# Changing an antibody Fv against a Streptomyces carrier domain-containing protein

Target sequence: MDTPQAAHDRDIAWRIGRQVRSLLAVPDALTDDELAWADLFDHGLTSKEALVLVAWLKDEFGVNVQPRVVWGDPYVAALTELVASGGNGR

Starting Fv: VH: EVQLVQSGAEVKKPGESLRISCKGSGYTFTKYWIEWVRQMPGKGLEWMGDIKPRDSLTNYSPSFQGHVTISADKSISTAYLQWSSLKASDTAMYYCARVKSPGQPRDLYWGQGTLVTVSS VL: DIVMTQTPLSLPVTPGEPASISCKSSQSLQDPGGYIDLLTWYLQKPGQSPQLLIYWASKRASGVPDRFSGSGSGTDFTLKISRVEAEDVGVYYCQNRKLYSSTFGQGTKLEIK

Here is the predicted structure of the unmutated complex.
Amino acid sequence: MDTPQAAHDRDIAWRIGRQVRSLLAVPDALTDDELAWADLFDHGLTSKEALVLVAWLKDEFGVNVQPRVVWGDPYVAALTELVASGGNGR
Amino acid sequence: EVQLVQSGAEVKKPGESLRISCKGSGYTFTKYWIEWVRQMPGKGLEWMGDIKPRDSLTNYSPSFQGHVTISADKSISTAYLQWSSLKASDTAMYYCARVKSPGQPRDLYWGQGTLVTVSS
Amino acid sequence: DIVMTQTPLSLPVTPGEPASISCKSSQSLQDPGGYIDLLTWYLQKPGQSPQLLIYWASKRASGVPDRFSGSGSGTDFTLKISRVEAEDVGVYYCQNRKLYSSTFGQGTKLEIK
Repeated sequence: MDTPQAAHDRDIAWRIGRQVRSLLAVPDALTDDELAWADLFDHGLTSKEALVLVAWLKDEFGVNVQPRVVWGDPYVAALTELVASGGNGR
Repeated sequence: EVQLVQSGAEVKKPGESLRISCKGSGYTFTKYWIEWVRQMPGKGLEWMGDIKPRDSLTNYSPSFQGHVTISADKSISTAYLQWSSLKASDTAMYYCARVKSPGQPRDLYWGQGTLVTVSS
Repeated sequence: DIVMTQTPLSLPVTPGEPASISCKSSQSLQDPGGYIDLLTWYLQKPGQSPQLLIYWASKRASGVPDRFSGSGSGTDFTLKISRVEAEDVGVYYCQNRKLYSSTFGQGTKLEIK
């Protein structure tokens, strides 16, 4: 059953995934489900790209995320959870 | 070859401290999560928590929060599980496991276990 | 915490016959994107560390015989063994692998009768 919150979270996940594909060297063959749980360091995440992603998250969702959080949890799925919670830590 | 080698069996008394270890080799230690799982004698598996050694990002099961400390020393590729004051109910087998992605555990690898016996 | 409930807790089986184990979660195990279910199955043979059987509810781990299959979604999951062999004895666990807080089911002890 798709709740309003679930639909909202899926939209966040899709938008973050699209931005990650634009920002990093993600293979076209990597599906969205595979990307959601892929270690972004394997796809070119660096300190530069982490800063770009943090800035984009603030601009896109109004969420302030520290770069070290991206380092610790370098997954689209983890970023989605963080954005859905309003930027609160775990 | 990937290996997770855990420290040897321990026999302790209630109130004593203890730190057990899980040493990883054959892979890039800092890129993987290490999880700890408890199995009390004759009982099921219980997830205790995990750590990402690169950044020491640590998560605890509510049942173990404040009771144990999970840590890692990435310079020697070793994760730790520590008690400041053991209880008899801490008698159990303790496993470590590593996984590249918590949500995609197809590459999950288990240590051999460490038996901890706490008796008066 | 997400409660994982396995049934049955004890499962005596005649060799060559099928077996089925149910696992229910108190909350949906879908990942945030709704792509997959974060449910794993393990077998712990007597005296051994657990071994991964199934991940994402239905994906067989490397080296796992095709007589093992997983199905289900959301909160209701099933592990099936199409023809039980003697080497399949042990305790089967389901586990939720949602980020940052994970739980196991109670275990199902499969025995040859």

The site is mostly helical, with exposed aromatics (Trp37, Phe41, Trp71 and loop residue Tyr75) among acidic residues such as Asp39, Asp42 and Asp73. Binder residues carry HC or LC for heavy or light chain, and unlabelled residues are the target's. Numbering is sequential along each chain.

All structures and binding outcomes here are computed, not measured. Each step is compared with the baseline, the best design so far.

## Step 1: HC aspartate 55 to valine

Under this variant, interaction with the target is predicted to be favoured. In CDR-H2, the aspartate lies against Trp71 and Gly72, while valine keeps only Gly72. Removing a negative charge beside an acidic surface probably helps. Valine joins the baseline.

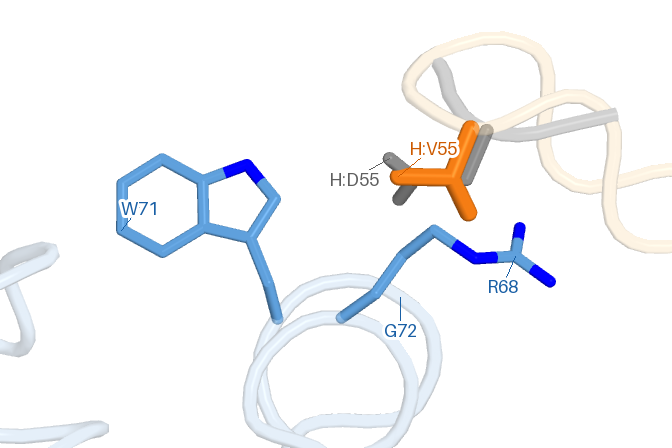
HC aspartate 55 to valine near Arg68, Trp71 and Gly72, with the old side chain gray, the new orange and target residues blue. The close-ups each come from a single predicted structure, whose polar contacts are dashed; the text goes by what most predictions agree on, which may be fewer bonds.

## Step 2: HC lysine 52 to histidine

When you put histidine here, predicted affinity falls. The lysine only grazes Gly72 and Pro74. Histidine rests on Gly72, but HC Arg54 loses Phe41, and giving up a positive charge may also cost something. Lysine stays.

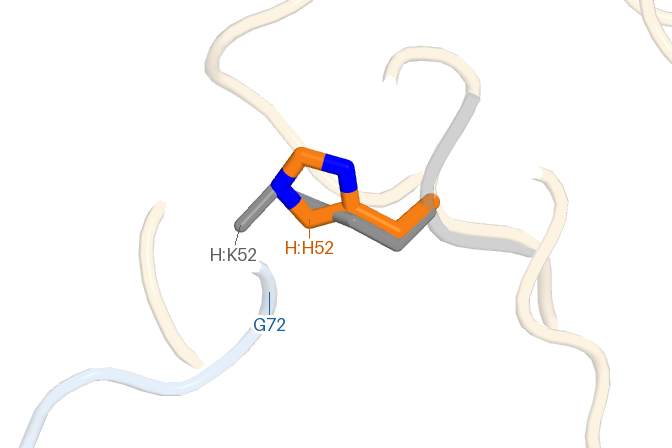
HC lysine 52 to histidine beside Gly72, with the old binder laid onto the new pose.

## Step 3: LC glycine 33 to glutamate

Basically, this pushes predicted binding far downward. The CDR-L1 glycine just brushes Arg10 and Ala13. With glutamate the complex has no reliable pose, so crowding or loop strain is only a guess. Glycine stays.

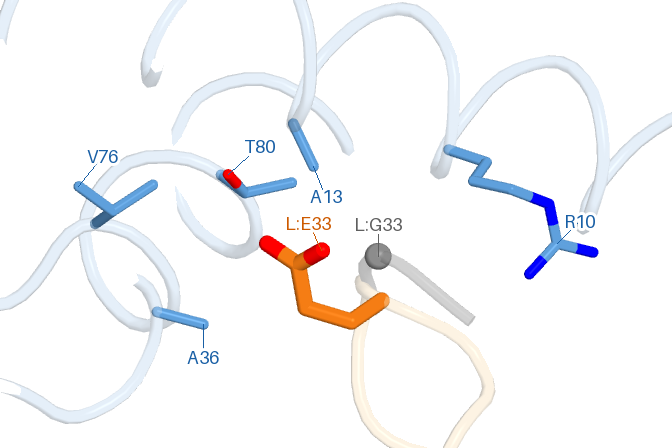
LC glycine 33 to glutamate near Arg10, Ala13, Ala36, Val76 and Thr80.

## Step 4: HC serine 101 to leucine

Interaction is predicted to be disfavoured with leucine. Both side chains sit against Tyr75 from CDR-H3, so the extra bulk finds no new partner, and LC Tyr100 loses a hydrogen bond to Asp73. We keep serine.

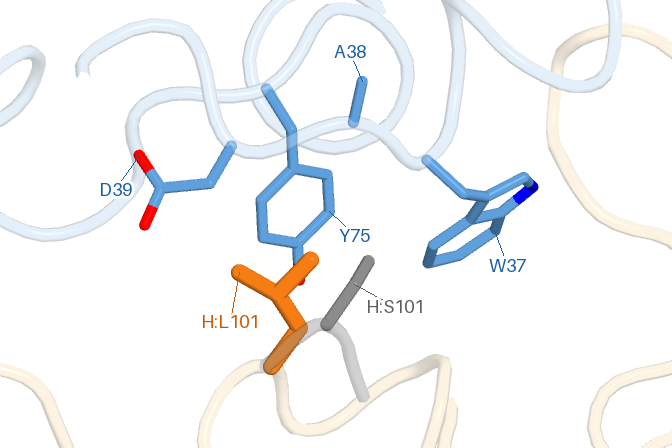
HC serine 101 to leucine near Trp37, Ala38, Asp39 and Tyr75.

## Step 5: HC leucine 57 to arginine

Put arginine here and modelled affinity rises. Leucine hardly reaches Gly72, Asp73 and Arg90, whereas arginine forms a salt bridge with Asp73. That charge pairing seems to outweigh the light-chain contacts lost at Ala36 and Trp37. Arginine is carried forward.

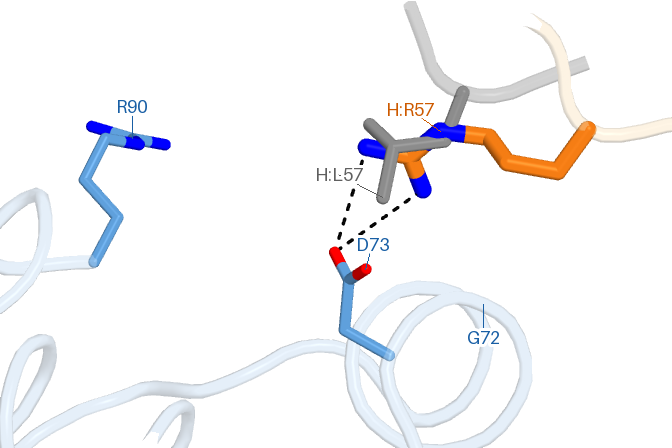
HC leucine 57 to arginine near Gly72, Asp73 and Arg90.

## Step 6: HC tryptophan 33 to leucine

This change pushes computed binding upward. The CDR-H1 tryptophan hydrogen-bonds to Tyr75, which leucine only skims. However, HC Lys52 now settles against Phe41 and Pro74, and HC Pro102 against Trp37. The smaller side chain plausibly lets its neighbours fit better. Leucine enters the baseline.

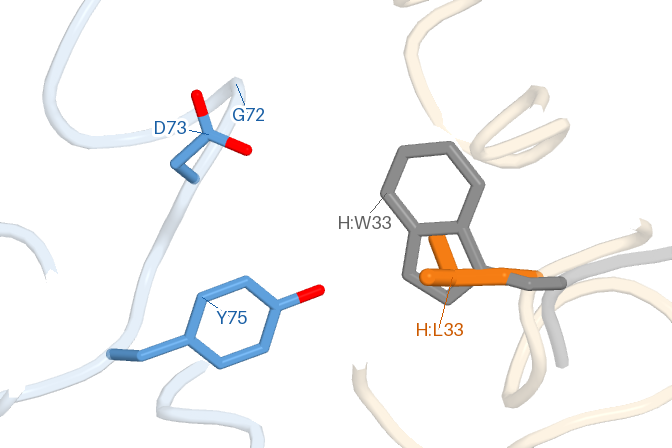
HC tryptophan 33 to leucine near Gly72, Asp73 and Tyr75.

## Step 7: HC serine 101 to phenylalanine

Under this variant, interaction is predicted to be strongly disfavoured. In the current baseline, serine hydrogen-bonds to the Trp37 backbone and touches Tyr75. Phenylalanine contacts Trp37, Asp39 and Tyr75 but cannot make that bond. HC Lys52 also loses Phe41, Pro74 and its Asp39 salt bridge. Serine stays.

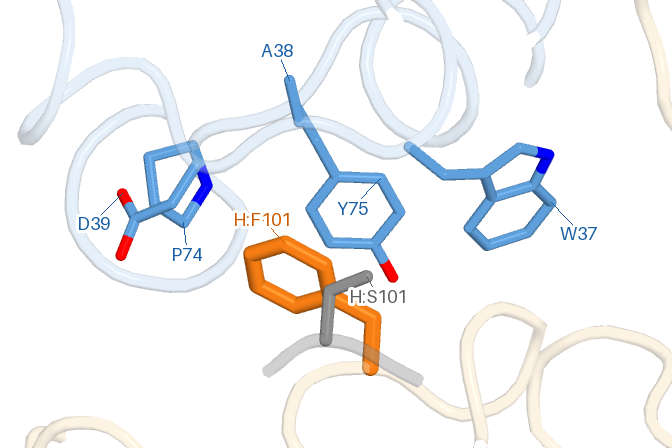
HC serine 101 to phenylalanine among Trp37, Ala38, Asp39, Pro74 and Tyr75.

## Step 8: HC serine 101 to glycine

With glycine here, expected affinity falls. The hydrogen bond to Trp37 disappears, Tyr75 is barely reached, and HC Lys52 shifts toward Gly72, Asp73 and Tyr75. Smallness alone is apparently not enough, so serine remains.

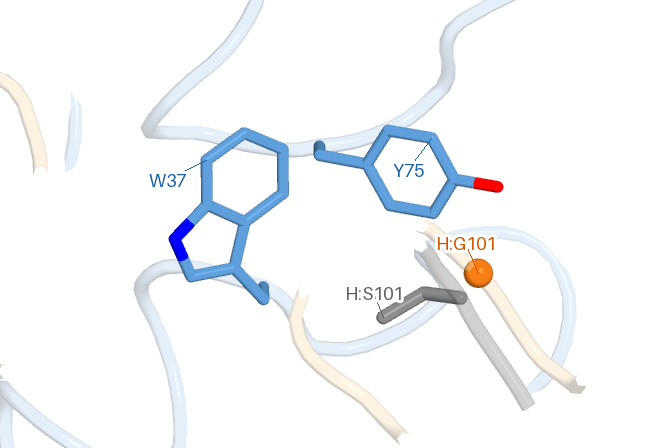
HC serine 101 to glycine beside Trp37 and Tyr75.

## Step 9: LC lysine 98 to arginine

Basically, this leaves predicted binding about where it is. The CDR-L3 lysine has no steady partner, while arginine forms a salt bridge with Glu81. The contacts don't explain why that brings no gain. Lysine stays.

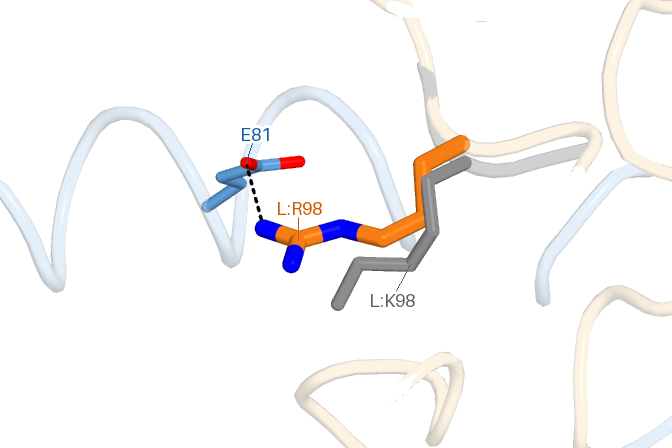
LC lysine 98 to arginine beside Glu81.

## Step 10: HC serine 101 to glutamate

Interaction should be disfavoured with glutamate, going by the prediction. It touches Trp37 and Ala38 and trades serine's hydrogen bond for one to the Asp39 backbone. Its charge lands near Asp42, where repulsion is likely, and HC Lys52 again loses its baseline partners. We keep serine.

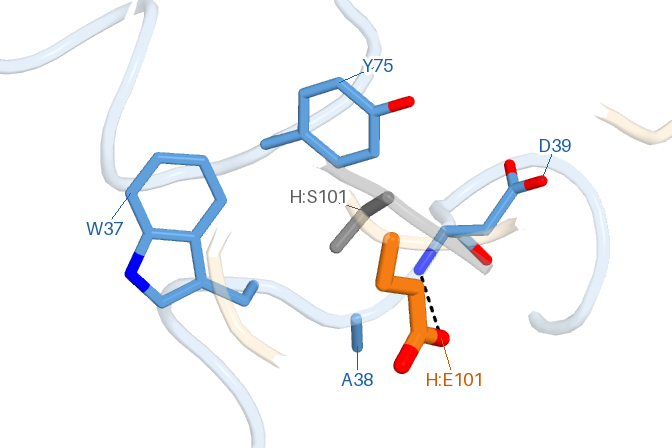
HC serine 101 to glutamate near Trp37, Ala38, Asp39 and Tyr75.

## Step 11: HC glycine 103 to tyrosine

When you put tyrosine here, predicted affinity falls sharply. This CDR-H3 glycine barely meets Trp37. Tyrosine lies against Trp37, Tyr75 and Ala77, but Trp37 loses its packing with HC Pro102 and its hydrogen bond with LC Asp31. The ring seems to displace better contacts. Glycine stays.

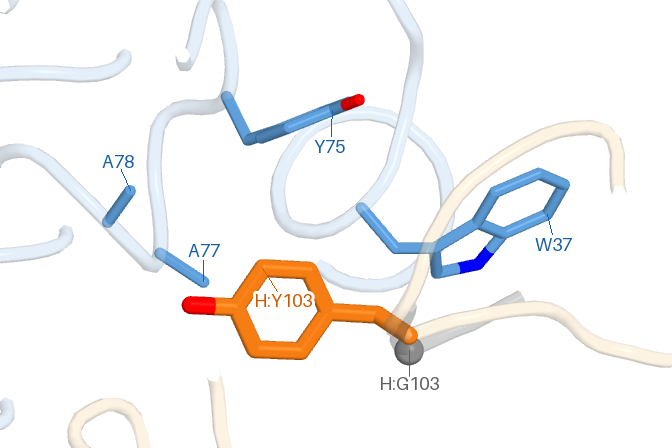
HC glycine 103 to tyrosine among Trp37, Tyr75, Ala77 and Ala78.

## Step 12: HC glycine 103 to alanine

Alanine pushes modelled binding steeply downward. It touches Trp37 more firmly than glycine does, yet HC Lys52 leaves Asp39, Phe41 and Pro74. If even a methyl group costs this much, the loop may need glycine's backbone freedom or very close fit. Glycine remains.

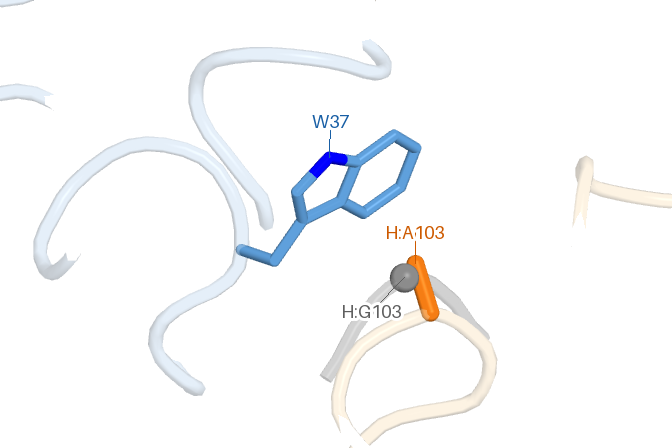
HC glycine 103 to alanine beside Trp37.

## Step 13: HC glycine 103 to phenylalanine

Under this variant, computed interaction is heavily disfavoured. Like tyrosine, the ring reaches Trp37, Tyr75 and Ala77, while HC Pro102 and LC Asp31 lose their hold on Trp37. So tyrosine's hydroxyl is unlikely to be the problem. We keep glycine.

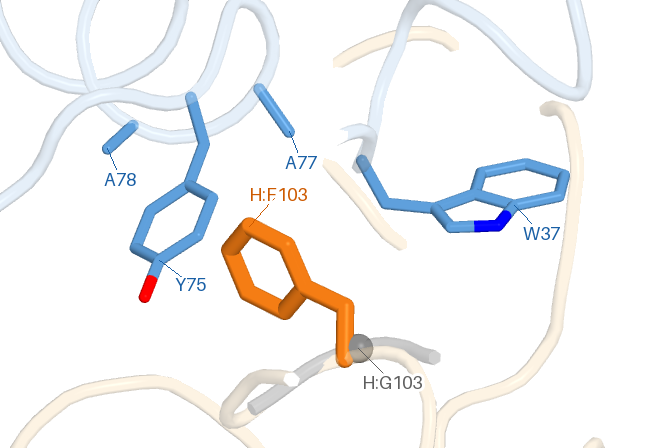
HC glycine 103 to phenylalanine among Trp37, Tyr75, Ala77 and Ala78.

## Step 14: HC serine 101 to proline

Put proline here and expected affinity drops a long way. It touches Trp37 and Tyr75 but has no donor for serine's hydrogen bond, and it may constrain the loop. HC Lys52 moves over to Gly72 and Asp73. Serine stays.

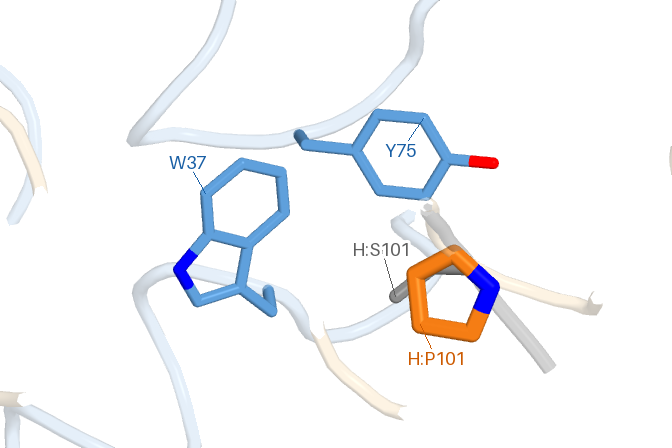
HC serine 101 to proline beside Trp37 and Tyr75.

## Step 15: HC glutamine 104 to leucine

Basically, this moves predicted binding nowhere much. Glutamine grazes Trp37, and leucine grazes Glu34 and Trp37, so the position is probably too peripheral for this swap to matter. Glutamine stays.

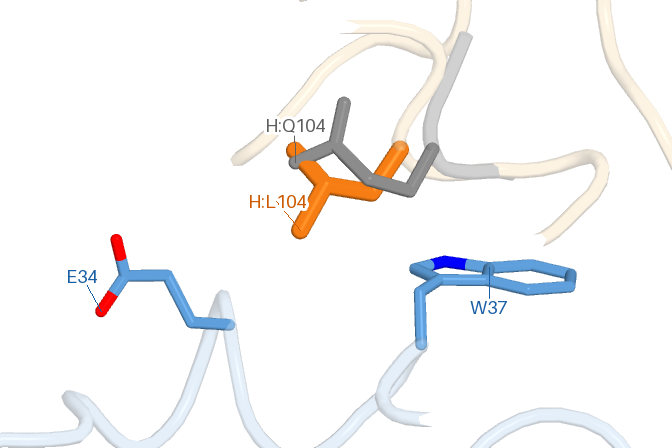
HC glutamine 104 to leucine near Glu34 and Trp37.

## Step 16: LC leucine 38 to tyrosine

Interaction is predicted to be disfavoured with tyrosine. It keeps the CDR-L1 leucine's packing against Trp37 and adds a hydrogen bond there. But LC Asp31 loses its own bond to Trp37, and LC Ile36 and LC Trp56 leave Asp33, apparently a poor trade. Leucine remains.

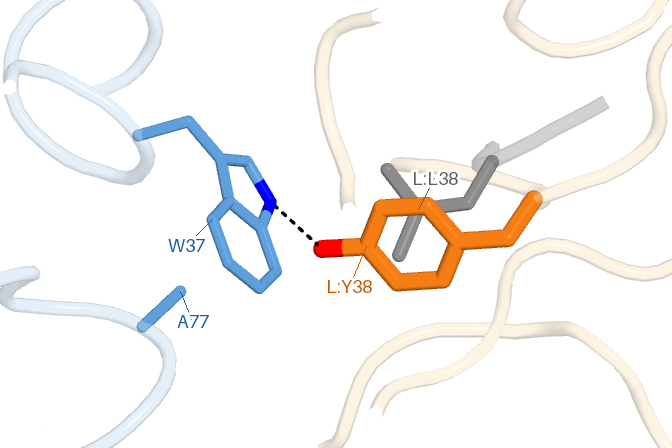
LC leucine 38 to tyrosine near Trp37 and Ala77.

## Step 17: HC serine 101 to histidine

With histidine here, modelled affinity falls steeply. The ring contacts Trp37 and Tyr75 without reproducing serine's backbone hydrogen bond, and HC Lys52 loses Asp39, Phe41 and Pro74. Polarity seems not to help without the right size and geometry. Serine stays.

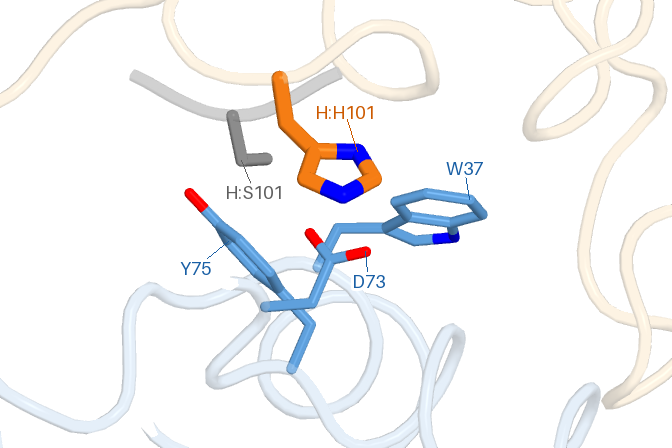
HC serine 101 to histidine near Trp37, Asp73 and Tyr75.

## The resulting design

The best design combines HC tryptophan 33 to leucine, HC aspartate 55 to valine and HC leucine 57 to arginine. It is predicted to bind far better than the start, with a confidently modelled interface.

Final Fv: VH: EVQLVQSGAEVKKPGESLRISCKGSGYTFTKYLIEWVRQMPGKGLEWMGDIKPRVSRTNYSPSFQGHVTISADKSISTAYLQWSSLKASDTAMYYCARVKSPGQPRDLYWGQGTLVTVSS VL: DIVMTQTPLSLPVTPGEPASISCKSSQSLQDPGGYIDLLTWYLQKPGQSPQLLIYWASKRASGVPDRFSGSGSGTDFTLKISRVEAEDVGVYYCQNRKLYSSTFGQGTKLEIK

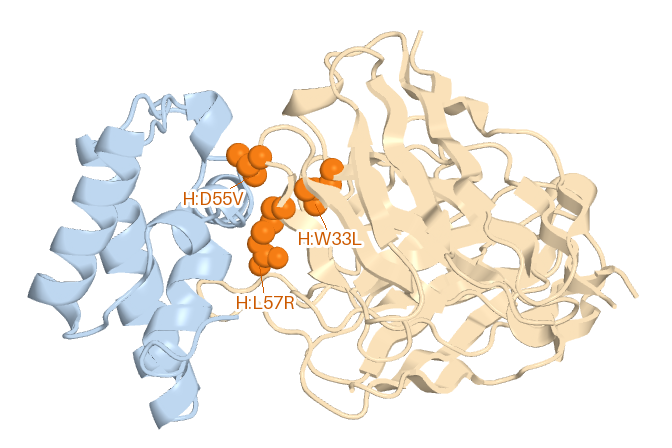
The whole final complex, with the target pale blue, the binder pale orange and the changed side chains as orange spheres.

## What this target wants from a binder

The predictions favour positive charge facing the acidic patch: HC Lys52 pairs with Asp39, HC Arg57 with Asp73 and HC Lys100 with Asp42. They also favour modest hydrophobic side chains nearby, with HC Val55 against Phe41 and leucine over tryptophan at HC 33.

Trp37 is the hub, held by packing from HC Pro102, LC Leu38 and LC Leu99 and hydrogen bonds from LC Asp31 and HC Ser101. The models prefer a small hydroxyl side chain at HC 101, which also touches Tyr75, and glycine at HC 103. At the edges, LC Tyr35 hydrogen-bonds to Arg10 and LC Tyr100 to Asp73.

On these predictions, avoid extra aromatic rings around Trp37, negative charge near Asp42 and glutamate at LC 33. Judge each new contact by what it displaces, because a side chain can touch more of the target and still lower predicted binding.